Q: How does a small protein hold on to a surface where greasy methionine, leucine and aromatic side chains lie among charged groups and exposed loop backbone? The target is the GTP cyclohydrolase 1 type 2 homolog from Methanothermobacter thermautotrophicus, and the design is a 68-residue minibinder.

Target: MITIRIDSLIELMDRVAPPELALPGDRIGYHGPEIEVEAVLVLMDYLEDVAVDGYDLLVLHHPPEVEPPIPYLTVHSNWDVADGGACDALADALGLDVESFLDPDTGVDRICRADLSLEELLERTGVLNPETLRVVNPREYVDRVAVVSGFGLSDKSLIMRAWSEGVSAYLSGDLTHGPAILGRNMDLTLIDAGHHATEMPGLHRLREVIEDFGVMAELLDTGTPWSEYRAAYI

Starting binder: MKFSYAEYLVFFNYLDDKGVKGYDGASAERLNEMLAELMKTEEYKRRYAAFDKKNRKRFEIRRKNRGR

Folding the sequences together gives this model.
Amino acid sequence: MITIRIDSLIELMDRVAPPELALPGDRIGYHGPEIEVEAVLVLMDYLEDVAVDGYDLLVLHHPPEVEPPIPYLTVHSNWDVADGGACDALADALGLDVESFLDPDTGVDRICRADLSLEELLERTGVLNPETLRVVNPREYVDRVAVVSGFGLSDKSLIMRAWSEGVSAYLSGDLTHGPAILGRNMDLTLIDAGHHATEMPGLHRLREVIEDFGVMAELLDTGTPWSEYRAAYI
Amino acid sequence: MKFSYAEYLVFFNYLDDKGVKGYDGASAERLNEMLAELMKTEEYKRRYAAFDKKNRKRFEIRRKNRGR
């Protein structure tokens, strides 16, 4: 069991996910006093009903909407884009070979070699435990797939980039109506596995990275913030 | 013709700011034609320059770290 100063933990985390990689205006970083850290709880989102007793620090992927009762460190878009970060963890969980970036300037994404039937690729998403899968423009075979953890399918600019790079498919979360209409007219398959599911590989890797600093690190998976009901009566 | 993420982002923000309706239903090729024409305008150039200025430091760090 190792206890480290918060400044040392921040320095170690900054080497893994440099804060300069964060998107402009992102609310990242540490909030709290100078502390010694022995036990960390890793969360995607802080929810007020989460018991934090026994932990010195929260590590959050999403900036909190209400102030947590203990010190916290937010690692958000800088973690998404980092080498070995959230998007790489998603590709690795799906068994995909990362070849390049969809957008080299931001790094919010990866182009991967799949060389799978669509059916095989969708079966692989089962490791993410998605609440549901939504597919626009299904196809038989996927040679290359662009992946973005989180809300990539709400971003029309990334959909245009995927189309312009000629990948077969684009896999992410948060598909909304407008982006779906845009993508429907393209020779491109969109795969929506959900925001939560696509970010879970990154969250698990974040816990592992923090544990490797020598502290105790636990992850609490609070799940998708909704349930899916099928309208079987129509 | 390929456009960068930044070029598309500034373009879609422009369309939204101007209240353009229905562009989601356009083909990707038509949207590329619209962007190509818009890029000739001073308004687009100003919008892109503002975006690029905000993001230049981040791009330089990423390029240095990855050898791009």
């Amino acid at each position: 069991m190792i206890t480290i100063r918060i400044d040392s933990l921040i320095e170690l985390m900054d080497r893994v996910a440099p804060p300069e990689l964060a998107l402009p205006g992102d609310r990242i970083g540490y909030h709290g006093p100078e502390i010694e850290v022995e036990a960390v709880l890793v969360l995607m989102d802080y929810l007020e009903d989460v018991a934090v007793d026994g932990y010195d620090l929260l590590v959050l992927h999403h900036p909190p909407e209400v102030e947590p009762p203990i010190p916290y460190l937010t690692v958000h878009s800088n973690w998404d884009v980092a080498d070995g970060g959230a998007c790489d963890a998603l590709a690795d969980a799906l068994g995909l070979d990362v070849e390049s970036f969809l957008d080299p300037d931001t790094g919010v994404d990866r182009i991967c070699r799949a060389d799978l039937s669509l059916e095989e690729l969708l079966e692989r998403t089962g490791v993410l435990n998605p609440e549901t899968l939504r597919v626009v423009n299904p196809r038989e075979y996927v040679d290359r797939v662009a992946v973005v953890s989180g809300f990539g399918l709400s971003d029309k600019s990334l959909i245009m980039r995927a189309w312009s790079e000629g990948v077969s498919a684009y896999l992410s979360g948060d598909l909304t109506h407008g982006p779906a209409i845009l993508g429907r007219n393209m020779d491109l398959t969109l795969i929506d596995a959900g925001h939560h599911a696509t970010e879970m590989p990154g969250l698990h890797r974040l816990r592992e990275v923090i544990e490797d600093f020598g502290v105790m690190a636990e992850l609490l998976d609070t799940g998708t913030p909704w349930s899916e009901y099928r309208a079987a009566y129509i | 013709m390929k456009f960068s993420y930044a070029e598309y982002l500034v373009f879609f923000n422009y369309l939204d700011d101007k209240g353009v309706k229905g562009y989601d239903g356009a083909s990707a090729e038509r949207l590329n034609e619209m962007l190509a024409e818009l890029m000739k305008t001073e308004e687009y150039k100003r919008r892109y320059a503002a975006f690029d200025k905000k993001n230049r430091k981040r791009f330089e760090i990423r390029r240095k770290n990855r050898g791009r």

A: It has to cover the nonpolar patches while giving partners to the polar groups it takes away from water. All structures and binding effects discussed here are inferred by computation, and none is measured.

Q: Each round is compared with the parent sequence, meaning the best design so far. What does A28P, in the binder's second helix, do?

A: Predicted affinity is higher, and the swap is kept. Proline retains alanine's contacts with target M160, W163 and M186 and adds target N185, which also gains a hydrogen bond from the backbone of binder A26. Proline restricts the backbone and is often tolerated near the start of a helix, so it may steady the preceding loop.

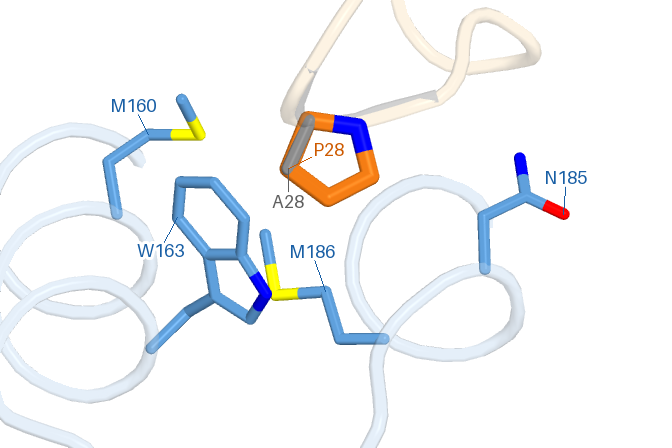
A28P beside target M160, W163, N185 and M186, with the old side chain gray, the new one orange and target residues blue. Only one of the repeated predictions is pictured each time, with dashes for its possible hydrogen bonds; the discussion ignores those that don't recur across predictions.

Q: What about N65K, in the third helix?

A: Predicted affinity is about the same, so the parent sequence stays. The asparagine only grazes target L21 and D83, while lysine rests against target E20. Other contacts along this binder helix come and go, perhaps cancelling out.

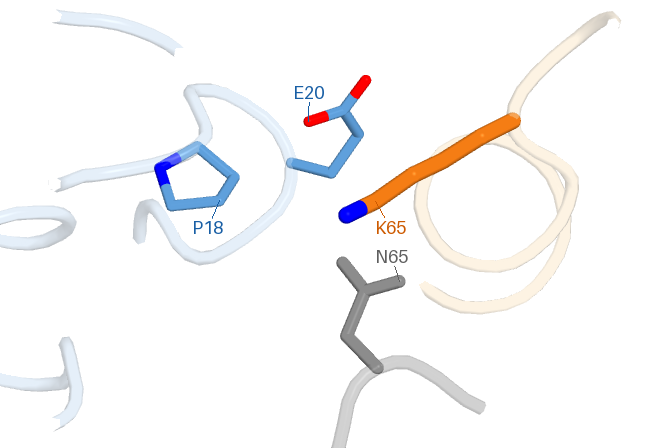
N65K near target P18 and E20, with the old binder overlaid on the new pose.

Q: How does K2H+G25N+R62Y+R66N fare?

A: It comes out slightly lower in predicted affinity and is dropped. Binder H2 trades a salt bridge with target E165 for a hydrogen bond to the target S164 backbone, and binder N66 gives up target F101 and P104. Binder Y62 reaches target V81, A82 and F101, while binder N25 preserves the backbone bond to target N185. No single swap can be blamed.

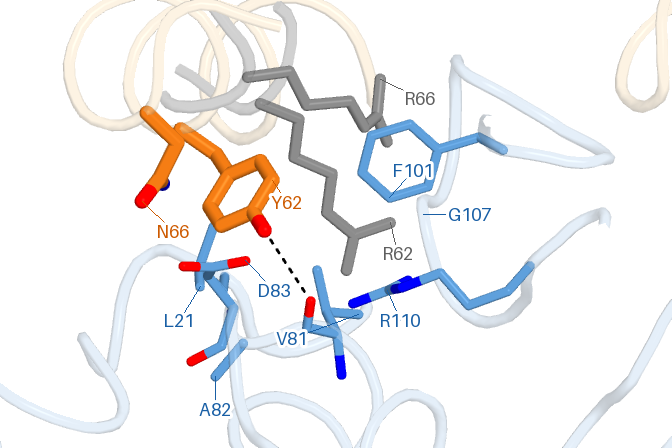
R62Y and R66N with target L21, V81, A82, D83 and F101.

Q: And G25Y+R58H+R62M+N65K?

A: Predicted affinity is higher, and all four enter the parent sequence. Binder Y25 lays a ring against target I181, where glycine has no side chain to offer. Binder H58 keeps arginine's contacts with target L23 and P24 and adds hydrogen bonds to the backbone of target L21, A22, D105 and T106, bridging two loops. At binder position 62, methionine leaves target L21 and T106 for V81, F101 and D105, a partly greasy patch. Binder K65 forms a salt bridge with target D83. N65K alone makes little difference, but the credit within this combination cannot be divided.

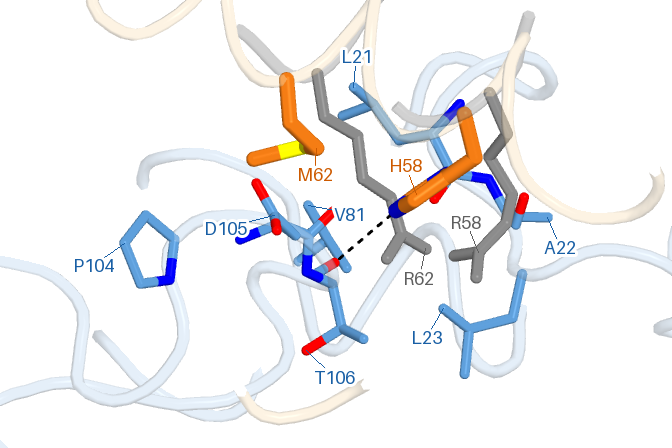
R58H and R62M among target L21, A22, L23, V81, D105 and T106.

Q: What happens with Y25G+A26L+N55H+M62R?

A: Predicted affinity is probably lower, and the set is left behind. Binder position 25 loses target I181, and position 26 loses its backbone bond to target N185. Binder H55 still meets target P24, while binder R62 exchanges target F101 and D105 for L21 and T106. A looser binder loop could explain a decline, though the swaps are not separated.

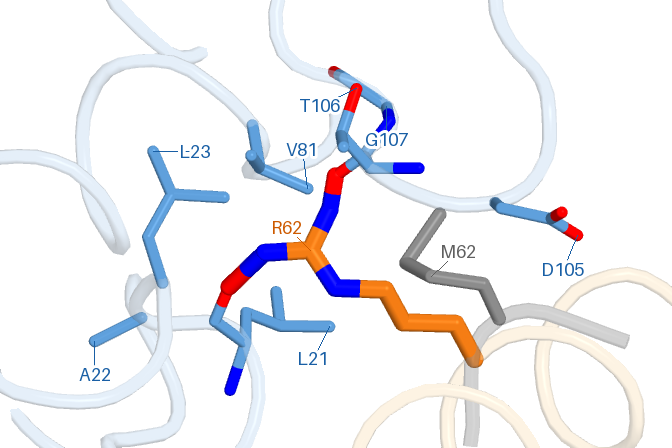
M62R with target L21, V81, D105 and T106.

Q: What does F59E do in the third helix?

A: There is little change in predicted affinity, and phenylalanine stays. Both side chains lie against target D105, but glutamate brings a like charge close, and binder R66 loses its salt bridge to that aspartate. The contacts do not explain why this is tolerated.

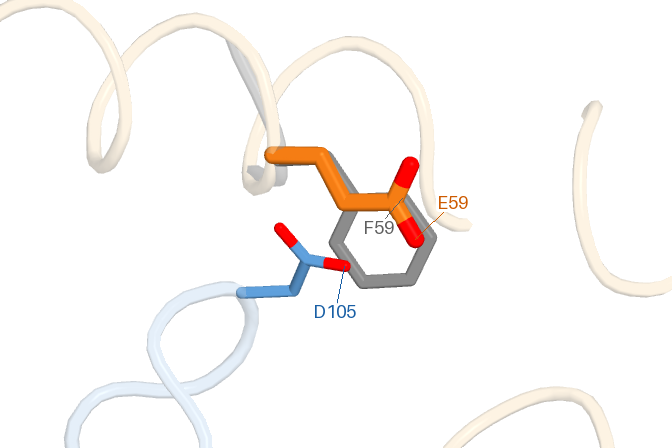
F59E next to target D105.

Q: How about M62Y on its own?

A: Predicted affinity holds level, so methionine remains. Tyrosine keeps target V81 and D105, loses F101, and adds hydrogen bonds to the target backbone at L21 and T106. Meanwhile binder H58 loses its own bond to target L21, so the binder may simply be exchanging one set of interactions for a comparable one.

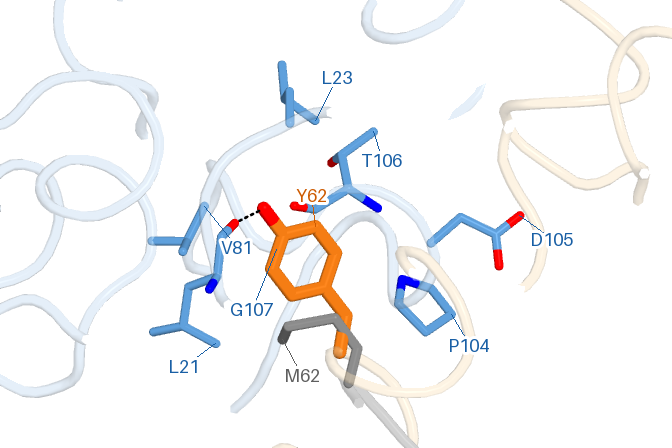
M62Y among target L21, V81, D105, T106 and G107.

Q: What comes of P28M?

A: Predicted affinity is far lower, and proline is retained. Methionine still touches target M160, W163 and M186 but misses N185. Farther away, binder Y5 and Y8 lose contact with target R161, and binder D24 no longer nestles against target K156. A long, flexible side chain here plausibly shifts how the neighboring loop and first helix sit.

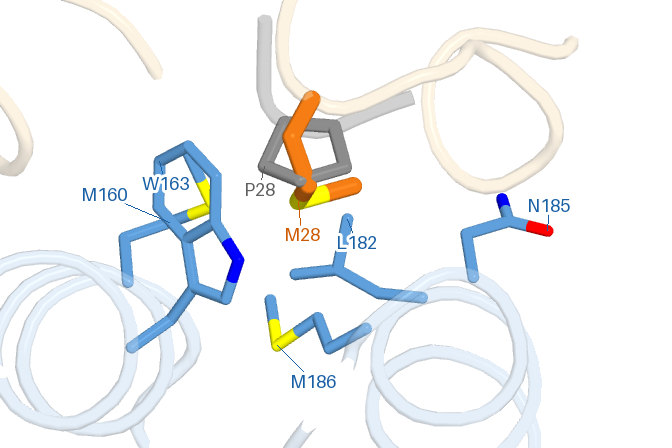
P28M with target M160, W163, L182, N185 and M186.

Q: And Y8D, in the first helix?

A: This swap gives lower predicted affinity and is not kept. Tyrosine spans target S157, M160 and R161, whereas aspartate reaches only S157. A broad ring can cover methionine and the hydrocarbon stem of arginine, which a short, strongly hydrated carboxylate presumably cannot, even with a positive charge nearby.

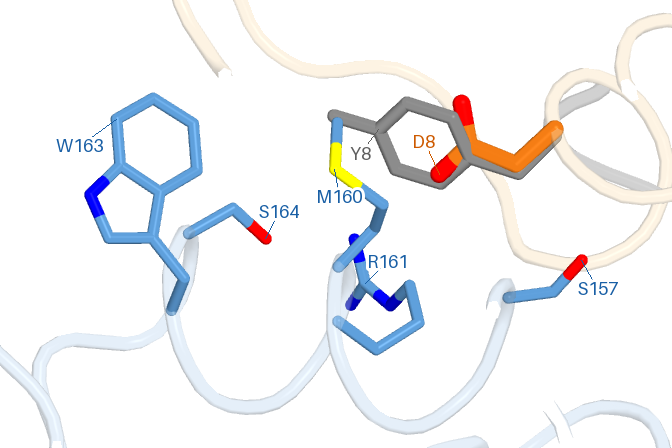
Y8D facing target S157, M160 and R161.

Q: What is the result of Y5K+L9H+D24W+Y25F?

A: Predicted affinity is far lower, and the parent sequence stands. The variant cannot be placed reliably on the target, so its contacts are unknown. In the parent sequence, binder Y5 hydrogen-bonds to target D155, the binder L9 backbone bonds to target S157, binder D24 pairs with target K156, and binder Y25 covers target I181. Disturbing the first helix and the loop together may remove too much support.

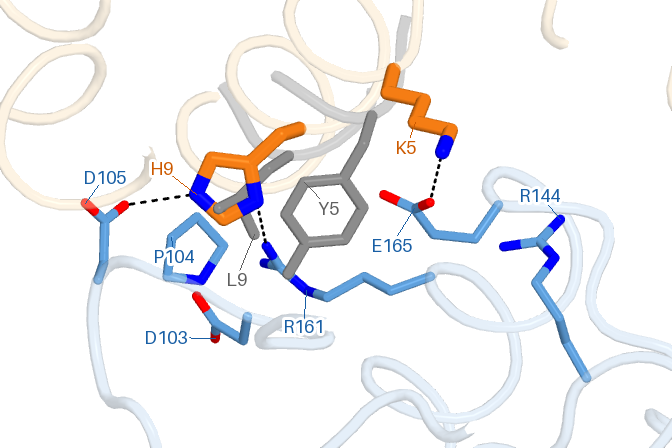
Y5K and L9H with target D103, P104, D105, R144, R161 and E165, the old binder overlaid on the new pose.

Q: Where does Y23F+A26H+N32Y+R66Y land?

A: It roughly matches the parent sequence in predicted affinity and is not adopted. Lacking a hydroxyl, binder F23 loses the hydrogen bond to target K156, while binder H26 keeps the backbone bond to target N185. Binder Y32 makes fuller contact with target W163, and binder position 66 moves from target P104 and D105 to L21, D83 and F101. Gains may mask losses here.

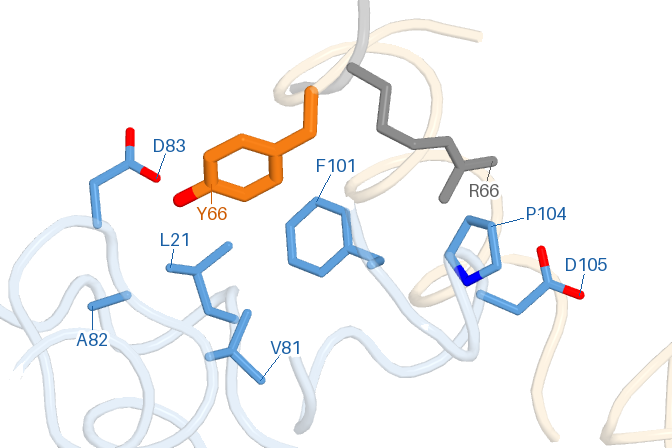
R66Y with target L21, D83, F101, P104 and D105.

Q: What about R66T alone?

A: Predicted affinity is higher, and threonine joins the parent sequence. Arginine's hydrogen bond to the target P104 backbone and its salt bridge with target D105 give way to contact with target F101. Binder R68 now pairs with that aspartate, and binder N32 meets target W163. A compact side chain may fit against the phenyl ring while a neighbor takes over the charge pairing.

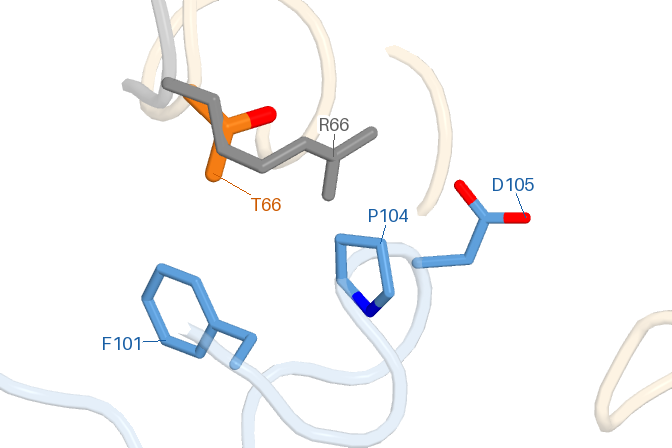
R66T beside target F101, P104 and D105.

Q: How does Y5W compare, in the first helix?

A: Predicted affinity is essentially unchanged, so tyrosine stays. Tryptophan preserves the hydrogen bond to target D155 and the contacts with target D103, T106, S157 and L158. It loses target R161 but adds a backbone hydrogen bond to target D103. Either aromatic ring carrying a hydrogen-bond donor seems to suit this spot.

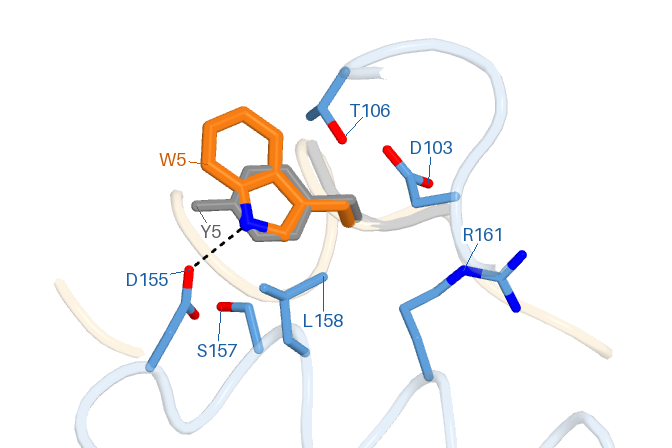
Y5W among target D103, T106, D155, S157, L158 and R161.

Q: What does the round with Y8H+L9S+D24W+P28V give?

A: Lower predicted affinity, so none of these swaps is carried forward. Binder H8 loses target R161, and binder V28 loses target N185. Binder W24 forfeits both the salt bridge with target K156 and the backbone bond to target L182. Binder S9 adds a hydrogen bond to target S157, apparently too little to compensate, though the individual effects are unresolved.

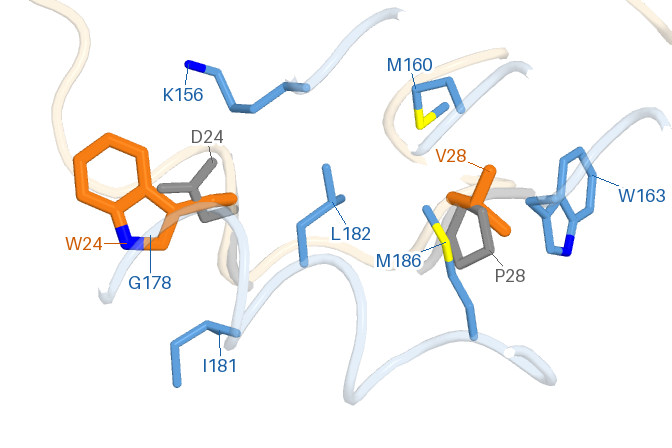
D24W and P28V with target K156, M160, W163, I181, L182 and M186.

Q: And D24E, in the binder's loop?

A: Predicted affinity hardly moves, and aspartate remains. Glutamate keeps the salt bridge with target K156 and the contacts with target G178 and I181, while the backbone bond to target L182 becomes a simple contact. The negative charge may matter more than its exact reach.

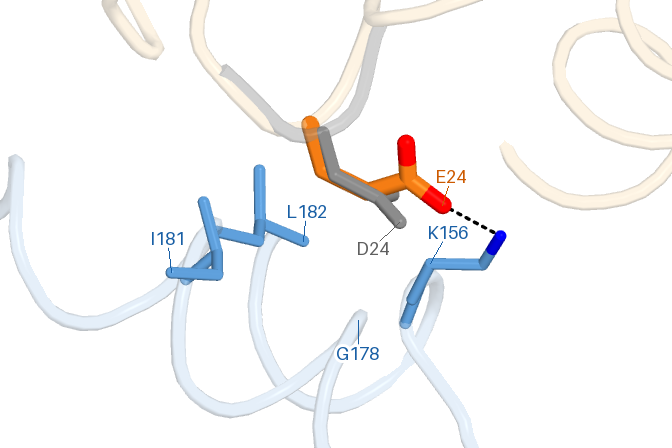
D24E with target K156, G178, I181 and L182.

Q: What does K2R do, near the binder's N terminus?

A: The two are about equal in predicted affinity, and lysine stays. Either positive side chain forms the salt bridge with target E165. Binder F3 loses its backbone bond to target R161 and binder N32 leaves target W163, with no evident cost.

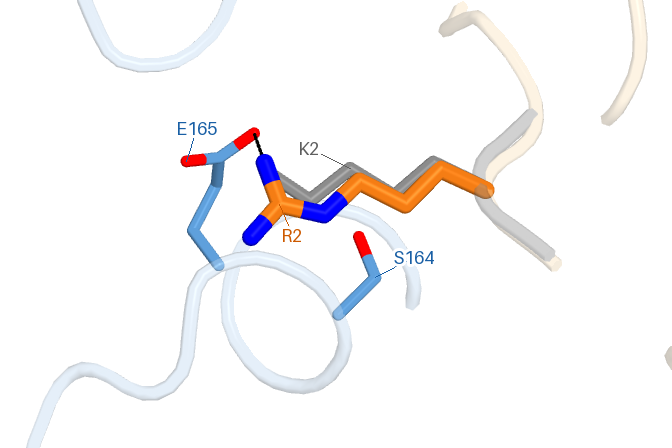
K2R near target S164 and E165.

Q: Which design ranks best overall?

A: The one carrying G25Y+A28P+R58H+R62M+N65K+R66T. Its predicted affinity is far higher than that of the starting binder, and its interface is modelled with confidence.

Best design: MKFSYAEYLVFFNYLDDKGVKGYDYASPERLNEMLAELMKTEEYKRRYAAFDKKNRKHFEIMRKKTGR

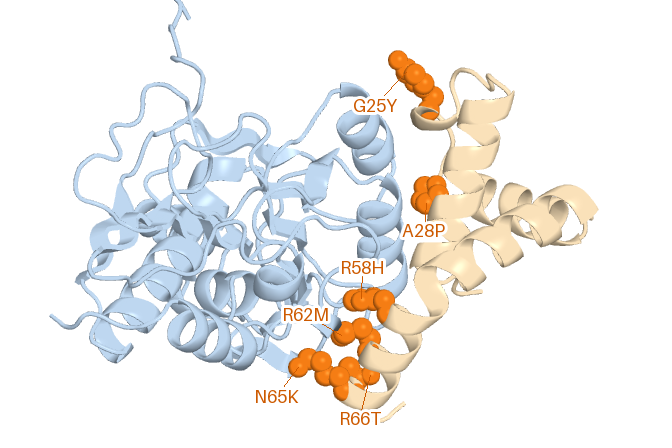
The whole final complex, with the target pale blue, the binder pale orange and side chains that differ from the start as orange spheres.

Q: So what does this target want from a binder?

A: In the binder's first helix, the predictions favor aromatic side chains: tyrosine or tryptophan at position 5 to bond with target D155, and tyrosine at 8 across target S157, M160 and R161. Binder F12 lies alongside, though it is never varied. In the binder's loop they favor an acid at 24 for target K156, with backbone groups free to meet target N185, followed by proline at 28 against target M160, W163 and M186.

Binder Y25, H58, M62 and K65 are favored as a group, supplying a ring for target I181, hydrogen bonds to the target's loop backbone, cover for target V81 and F101, and a positive charge for target D83. Tyrosine serves about equally at binder position 62, and threonine is preferred to arginine at 66. Binder position 2 accepts lysine or arginine, and 59 tolerates even glutamate.

The predictions argue against methionine at binder position 28, aspartate at 8, and combined swaps that disturb the first helix while replacing the acid at 24 with a bulky ring.